# Substitutions in a minibinder against a phage HNH endonuclease

The target was an HNH endonuclease from Caudoviricetes.

Target sequence: MKAMSDTPTPAEIAAKHRYRDQDHSTIAGTAYCWCGWSTRIVNTHKTAITLWSEHVIAALAEHYHLLPKAEPTDTYDHCREEPMVGWEIEQGPHFVRVLDDEVQLEYDGEPEEPISPEAARYFASALASAADVAEEQR

Starting minibinder: MTEKEREDEAAGLKNLERLERRIRQHAAEGDEAEYGFAAHRYRNRVPRSFPDNPALQAEQFQALEDLLEELA

This is the structural model for those sequences.
Amino acid sequence: MKAMSDTPTPAEIAAKHRYRDQDHSTIAGTAYCWCGWSTRIVNTHKTAITLWSEHVIAALAEHYHLLPKAEPTDTYDHCREEPMVGWEIEQGPHFVRVLDDEVQLEYDGEPEEPISPEAARYFASALASAADVAEEQR
Amino acid sequence: MTEKEREDEAAGLKNLERLERRIRQHAAEGDEAEYGFAAHRYRNRVPRSFPDNPALQAEQFQALEDLLEELA
């Protein structure tokens, strides 16, 4: 059984990976983090803060999927007070929509039984994890 | 046209056929809101399915118009 305390929160990760300002003990042209990470600044387009920000994001990504938010592909508001909203998956047979206070998936034109928002969030996480594993096996 | 482009177009046509079935089903059931939503999805999906084929897009827009006239 996994303990819930094994996964740090985003706030705990951010607190551990605070930006370290230059001081008397740092080396010019080097970015530092209070966690002990450091890197040489070898690209004039990236500042120390940018490199440190990338480091913090990598630390978050060890525990969390960081995915862009998807905009709905379909919003229809001509017949109801609340818009009917959905996401078409490009080139695939899948569609995702909101139905009342639940999420409904479609596959091959056939709607599935709607699921709770909590179940939908877990499904999204499982899909992202599966995509990571599939990419590693290429 | 590449093999991948042909496969993508075939998939797009299948998805539009599925939407046509949904439009017909909702019309038969008298569910005006779901009928409108399915037609809206069809319109939005046509340019996404065939971004580099305006002739095929035009054919699908015409097919939708014919369908909606039939069901009116």

All structures here were predicted, and every verdict on binding was computed from their interfaces rather than measured.

## Helix 2 and the target's strands

The first step, F37I on the binder's second helix, was predicted to bind worse than the starting design. The phenylalanine had lain against the target's D74, Y76, M84, V85, F95 and R97. Isoleucine kept Y76 and M84 and picked up C79 but lost the rest, suggesting that this broad patch suited a flat ring better than a branched chain.

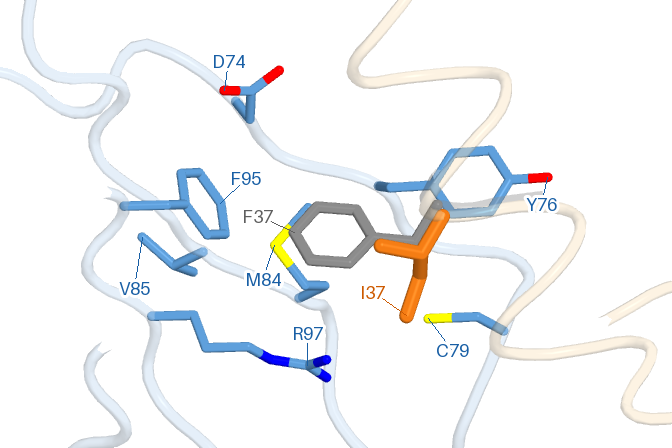
F37I near the target's Y76, M84, F95 and R97, with the old side chain gray, the new one orange and target residues blue. These views use one predicted model apiece and draw its polar contacts as dashes; the text goes by what most predictions agree on, which may be fewer bonds.

R41K, one turn along, was predicted to bind far worse. The binder's arginine had rested on the target's D74 and F95 while forming salt bridges with E88 and E106. With lysine, no reliable binding arrangement emerged. The charge was the same, so arginine's reach and flat, hydrogen-bonding tip probably mattered.

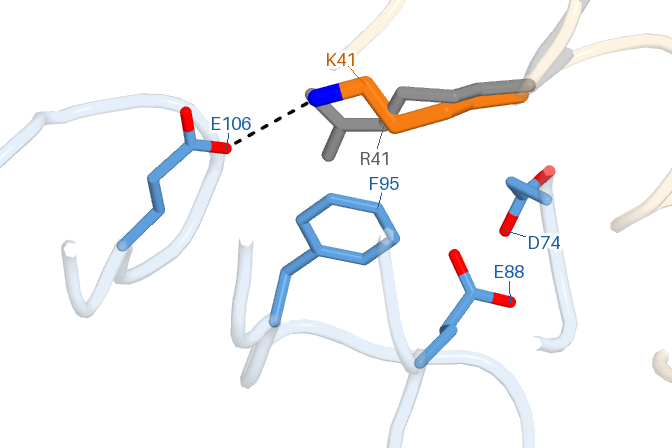
R41K among the target's D74, E88, F95 and E106.

## Helix 1 and the target's loops

N15Q, on the first helix, improved predicted binding and became the current lead. Asparagine had hydrogen-bonded to the backbone of the target's G92. The longer glutamine instead leaned on P93 and hydrogen-bonded to D108, apparently linking two target loops. The binder's R18 also gained a hydrogen bond to the D108 backbone.

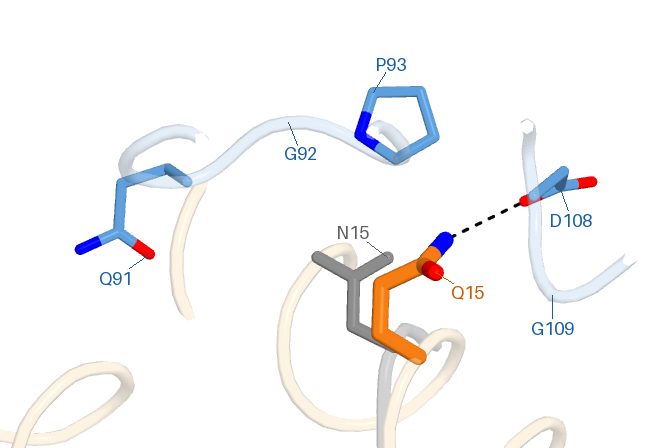
N15Q beside the target's G92, P93 and D108.

Together, R22L and A33L were predicted to bind worse. On helix 1, R22 had made a salt bridge with the target's E106, hydrogen-bonded to the G109 backbone and touched P111; leucine only grazed G109. On helix 2, residue 33 traded M84 for H78 while keeping R80. The lost polar contacts were a plausible cause, but neither substitution was tested alone.

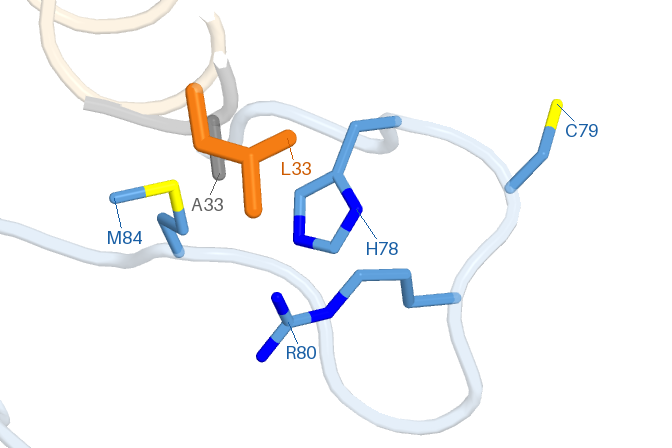
A33L near the target's H78, R80 and M84.

## Across both helices

Combining F37I with H40S gave a design predicted to bind far worse than the current lead. Isoleucine again covered less of the target than the ring had. The binder's H40 had lain along D74, T75 and Y76 and hydrogen-bonded to the T75 backbone, whereas serine retained only Y76. The drop exceeded that of F37I alone, hinting that histidine contributed, although that earlier step preceded N15Q.

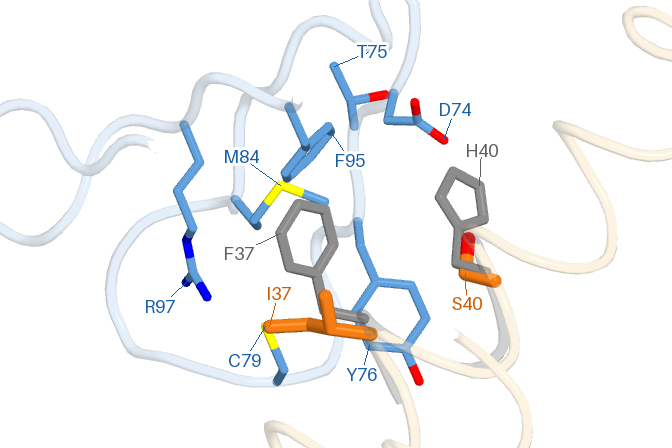
F37I and H40S with the target's D74, T75, Y76, M84 and F95.

D8L, early in helix 1, left predicted binding about the same. Aspartate had only brushed the target's Q91, and leucine settled against it more fully. A nonpolar contact with this polar loop residue seemed to add little.

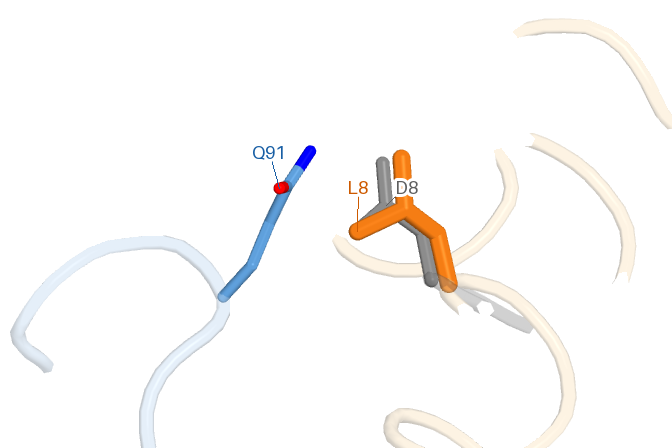
D8L next to the target's Q91.

With G36S on helix 2, the prediction again hardly moved. Serine made closer contact with the target's Y76 than glycine had, but perhaps added too little surface to matter.

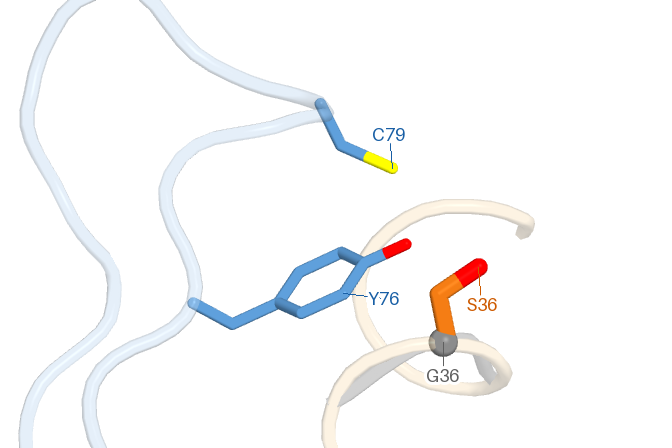
G36S near the target's Y76 and C79.

A11L was also predicted to bind about as well as the current lead. This helix 1 alanine had no consistent partner, and leucine just reached the target's Q91. A backbone hydrogen bond between the binder's R48 and Q91 disappeared without evident cost.

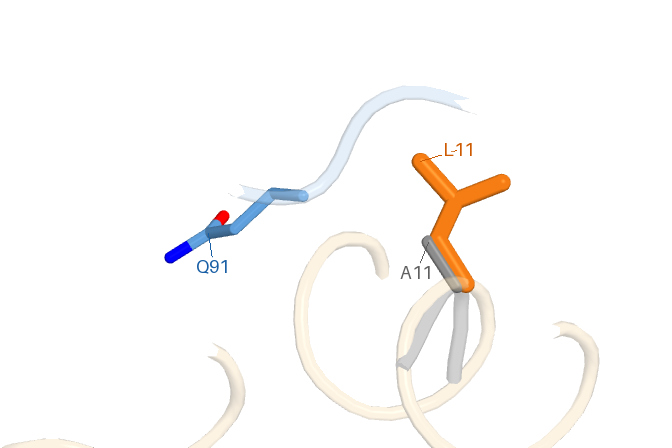
A11L and the target's Q91.

D8N made no real difference to predicted binding. Asparagine skimmed the target's Q91 much as aspartate had, so the negative charge at position 8 appeared dispensable.

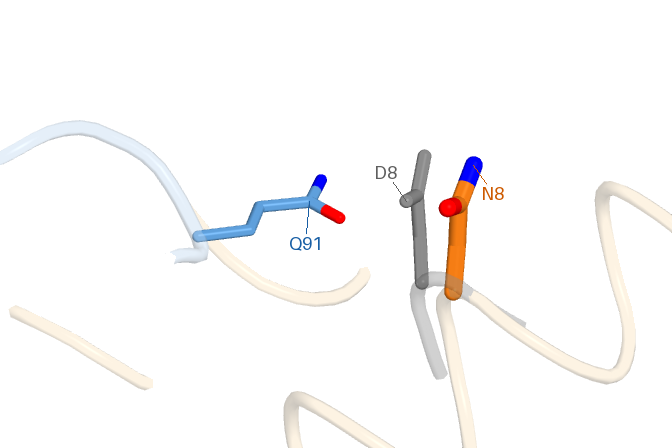
D8N alongside the target's Q91.

## The length of helix 2

R48K was predicted to bind worse. The binder's arginine had lain against the target's T73, formed a salt bridge with E88 and made the backbone hydrogen bond to Q91. Lysine kept only a glancing contact with T73, probably because its shorter chain and smaller tip could not span these residues.

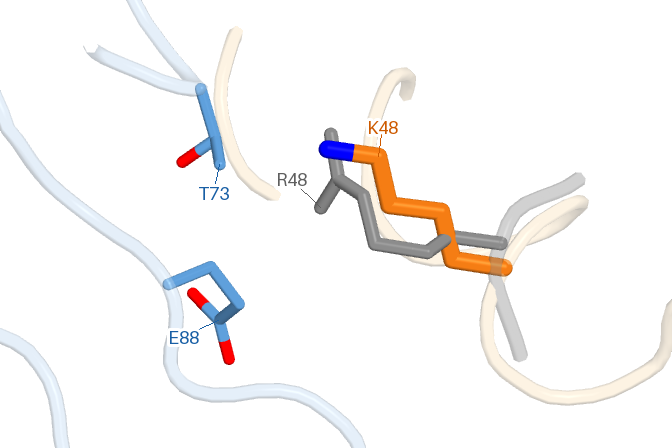
R48K with the target's T73 and E88.

E34H with R41K made predicted binding far worse. The binder's E34 had touched the target's M84 and formed salt bridges with R80 and R97, while R41 paired with E106. The variant had no dependable pose. Since R41K alone had done the same to the starting design, this step revealed little about histidine at 34.

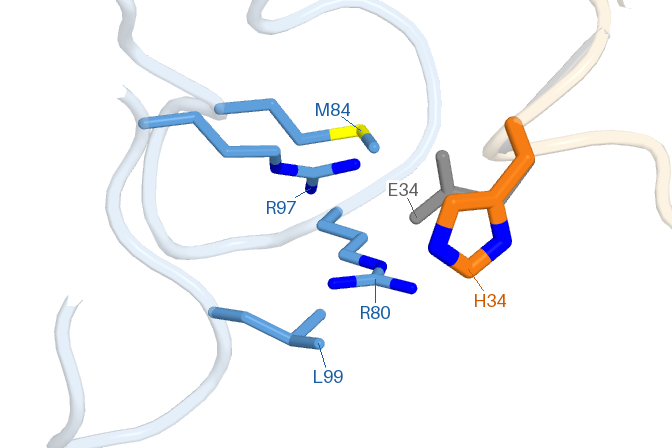
E34H near the target's R80, M84 and R97, with the variant laid onto the earlier design's pose.

For F37D, the prediction was worse binding. Aspartate formed salt bridges with the target's R80 and R97 and still touched M84, but left D74, Y76, V85 and F95. As with isoleucine, the ring's broad coverage was gone, and new charge pairs apparently could not compensate.

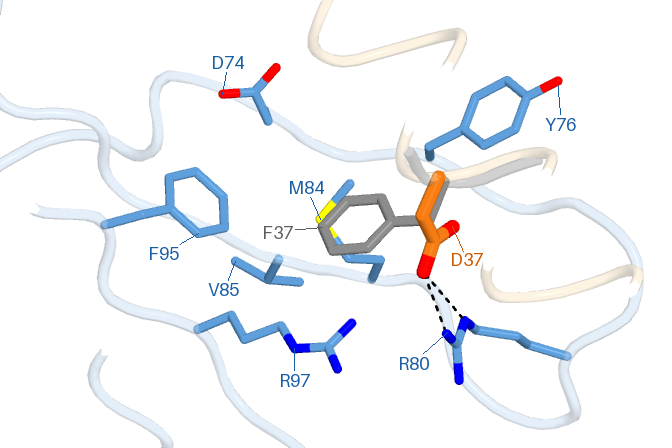
F37D among the target's Y76, R80, M84, F95 and R97.

R45S was predicted to bind better and became the current lead. Arginine had formed a salt bridge with the target's E88 and a hydrogen bond to the G92 backbone; serine simply hydrogen-bonded to E88. Meanwhile the binder's Q15 left P93 and D108 to lie against E88 and Q91, making its own hydrogen bond to E88. The smaller residue may have cleared room for that move.

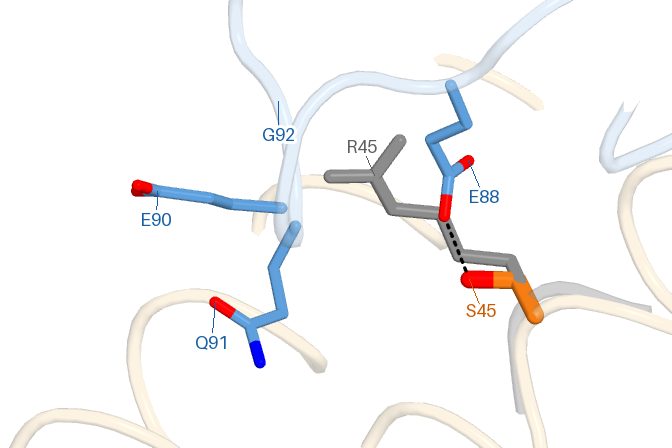
R45S beside the target's E88, Q91 and G92.

## The margins of the interface

D8E plus A39V left predicted binding essentially unchanged. Glutamate at 8, like aspartate, only brushed the target's Q91, and neither residue at 39 on helix 2 held a lasting contact. The binder's R48 gained a salt bridge with the target's D74, to no clear benefit.

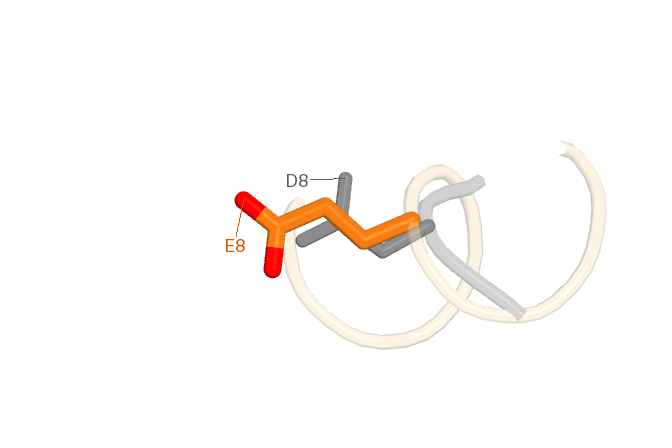
D8E, with no target residue close enough to draw.

E9Q and P47L together were predicted to bind better, and both were carried forward in the current lead. Neither position consistently touched the target, before or after. The R48 salt bridge to the target's D74 appeared again, while the binder's H40 lost contact with D74 and N44 lost its hydrogen bond to the T73 backbone. These shifts did not explain the gain. Removing a proline could have steadied helix 2, but the two substitutions were never separated.

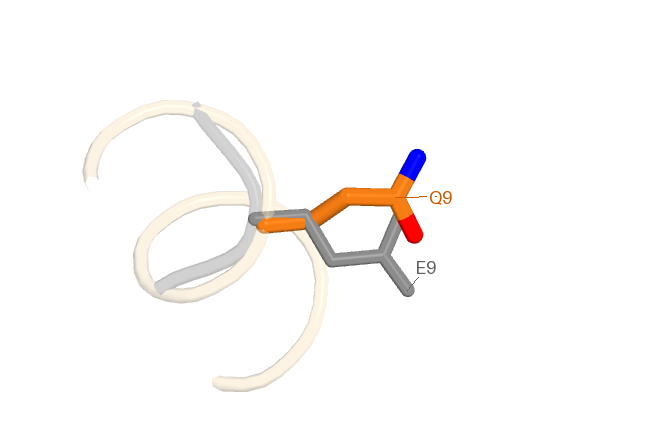
E9Q, with no target residue near enough to be shown.

## Charged side chains facing the target

R18K, on helix 1, was predicted to bind worse. Lysine preserved the salt bridge with the target's D108 and the contact with G109, but gave up P93 and a hydrogen bond to the Q91 backbone. The binder's R21 and R22 lost loop contacts too. Arginine's larger tip seemed better able to engage both loops.

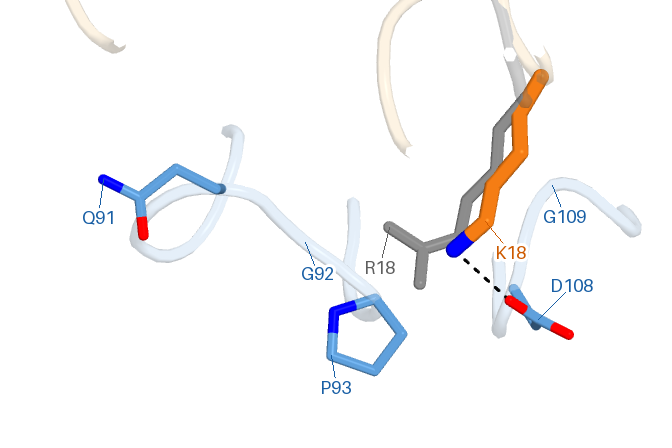
R18K with the target's Q91, P93, D108 and G109.

Predicted binding also worsened with E34S. The binder's glutamate had rested on the target's M84 and formed a salt bridge with R97. Serine, short and uncharged, scarcely reached either, which likely accounted for the decline.

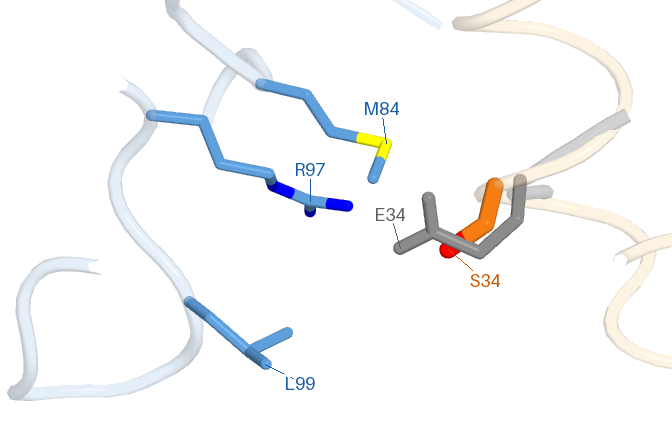
E34S near the target's M84 and R97.

The pair E34P and S45K was predicted to bind far worse. Proline lost the salt bridge with the target's R97 and may have strained helix 2. Lysine formed a salt bridge with E88, but the binder's Q15 lost its hold on E88 and Q91. That fitted the idea that long side chains at 45 crowd Q15, though the blame could not be divided between the substitutions.

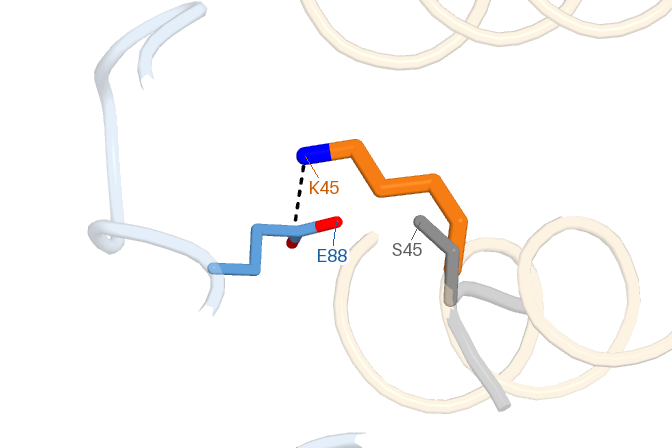
S45K facing the target's E88.

A33M with R48F was predicted to bind worse. Methionine kept the contact with the target's M84 and added H78. Phenylalanine only grazed E88, giving up arginine's salt bridges with D74 and E88 and its contacts with T73. An uncharged ring probably suited this acidic spot poorly, although A33M could also have contributed.

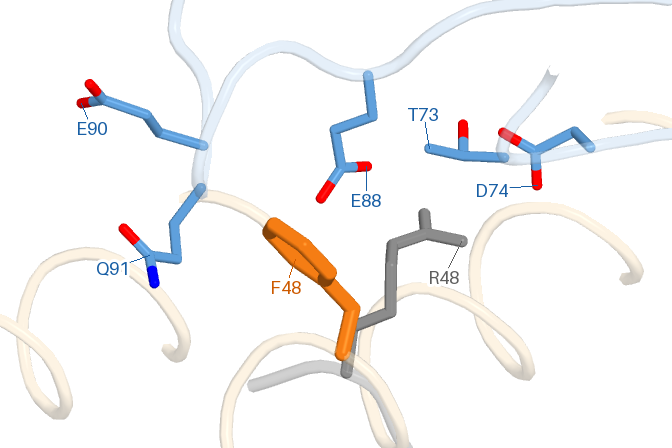
R48F among the target's T73, D74 and E88.

## The complex as a whole

The best design carried E9Q, N15Q, R45S and P47L. It had a confidently modelled interface and was predicted to bind far better than the starting design.

Final sequence: MTEKEREDQAAGLKQLERLERRIRQHAAEGDEAEYGFAAHRYRNSVLRSFPDNPALQAEQFQALEDLLEELA

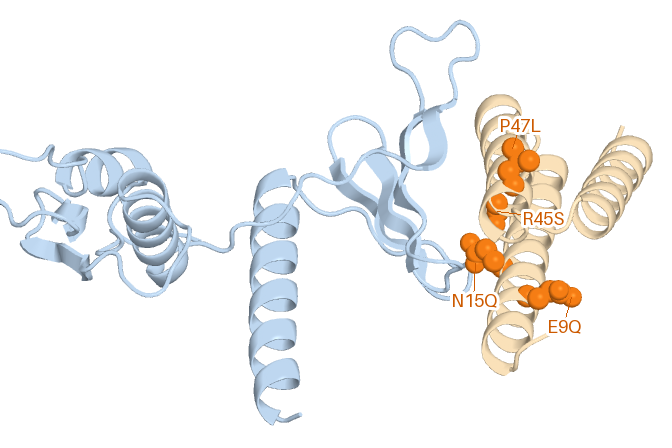
The final complex, with the target pale blue, the binder pale orange and side chains that differ from the start as orange spheres.

## What this target wants from a binder

The predictions favor an aromatic ring surrounded by well-placed polar side chains. On helix 2, binder F37 covers the target's Y76, M84, V85 and F95, and E34 supplies a long acidic partner for R97. H40 and N44 hydrogen-bond to the target's T75 backbone and D74, respectively.

Arginine is favored at binder positions 18, 41 and 48, which face the target's acidic D108, E106, and D74 and E88, respectively. R41 looks the most sensitive. R22 also pairs with E106, though it was never changed alone. Around the target's E88, the models prefer a small serine at binder position 45 with glutamine at 15.

Binder positions 8, 11, 36 and 39 tolerated the substitutions tried, while Q9 and L47 were favored as a pair without steady target contacts. The predictions argue against swapping the key arginines for lysine, replacing the ring at 37 with isoleucine or aspartate, removing the acid at 34, or putting a long, positively charged side chain at 45.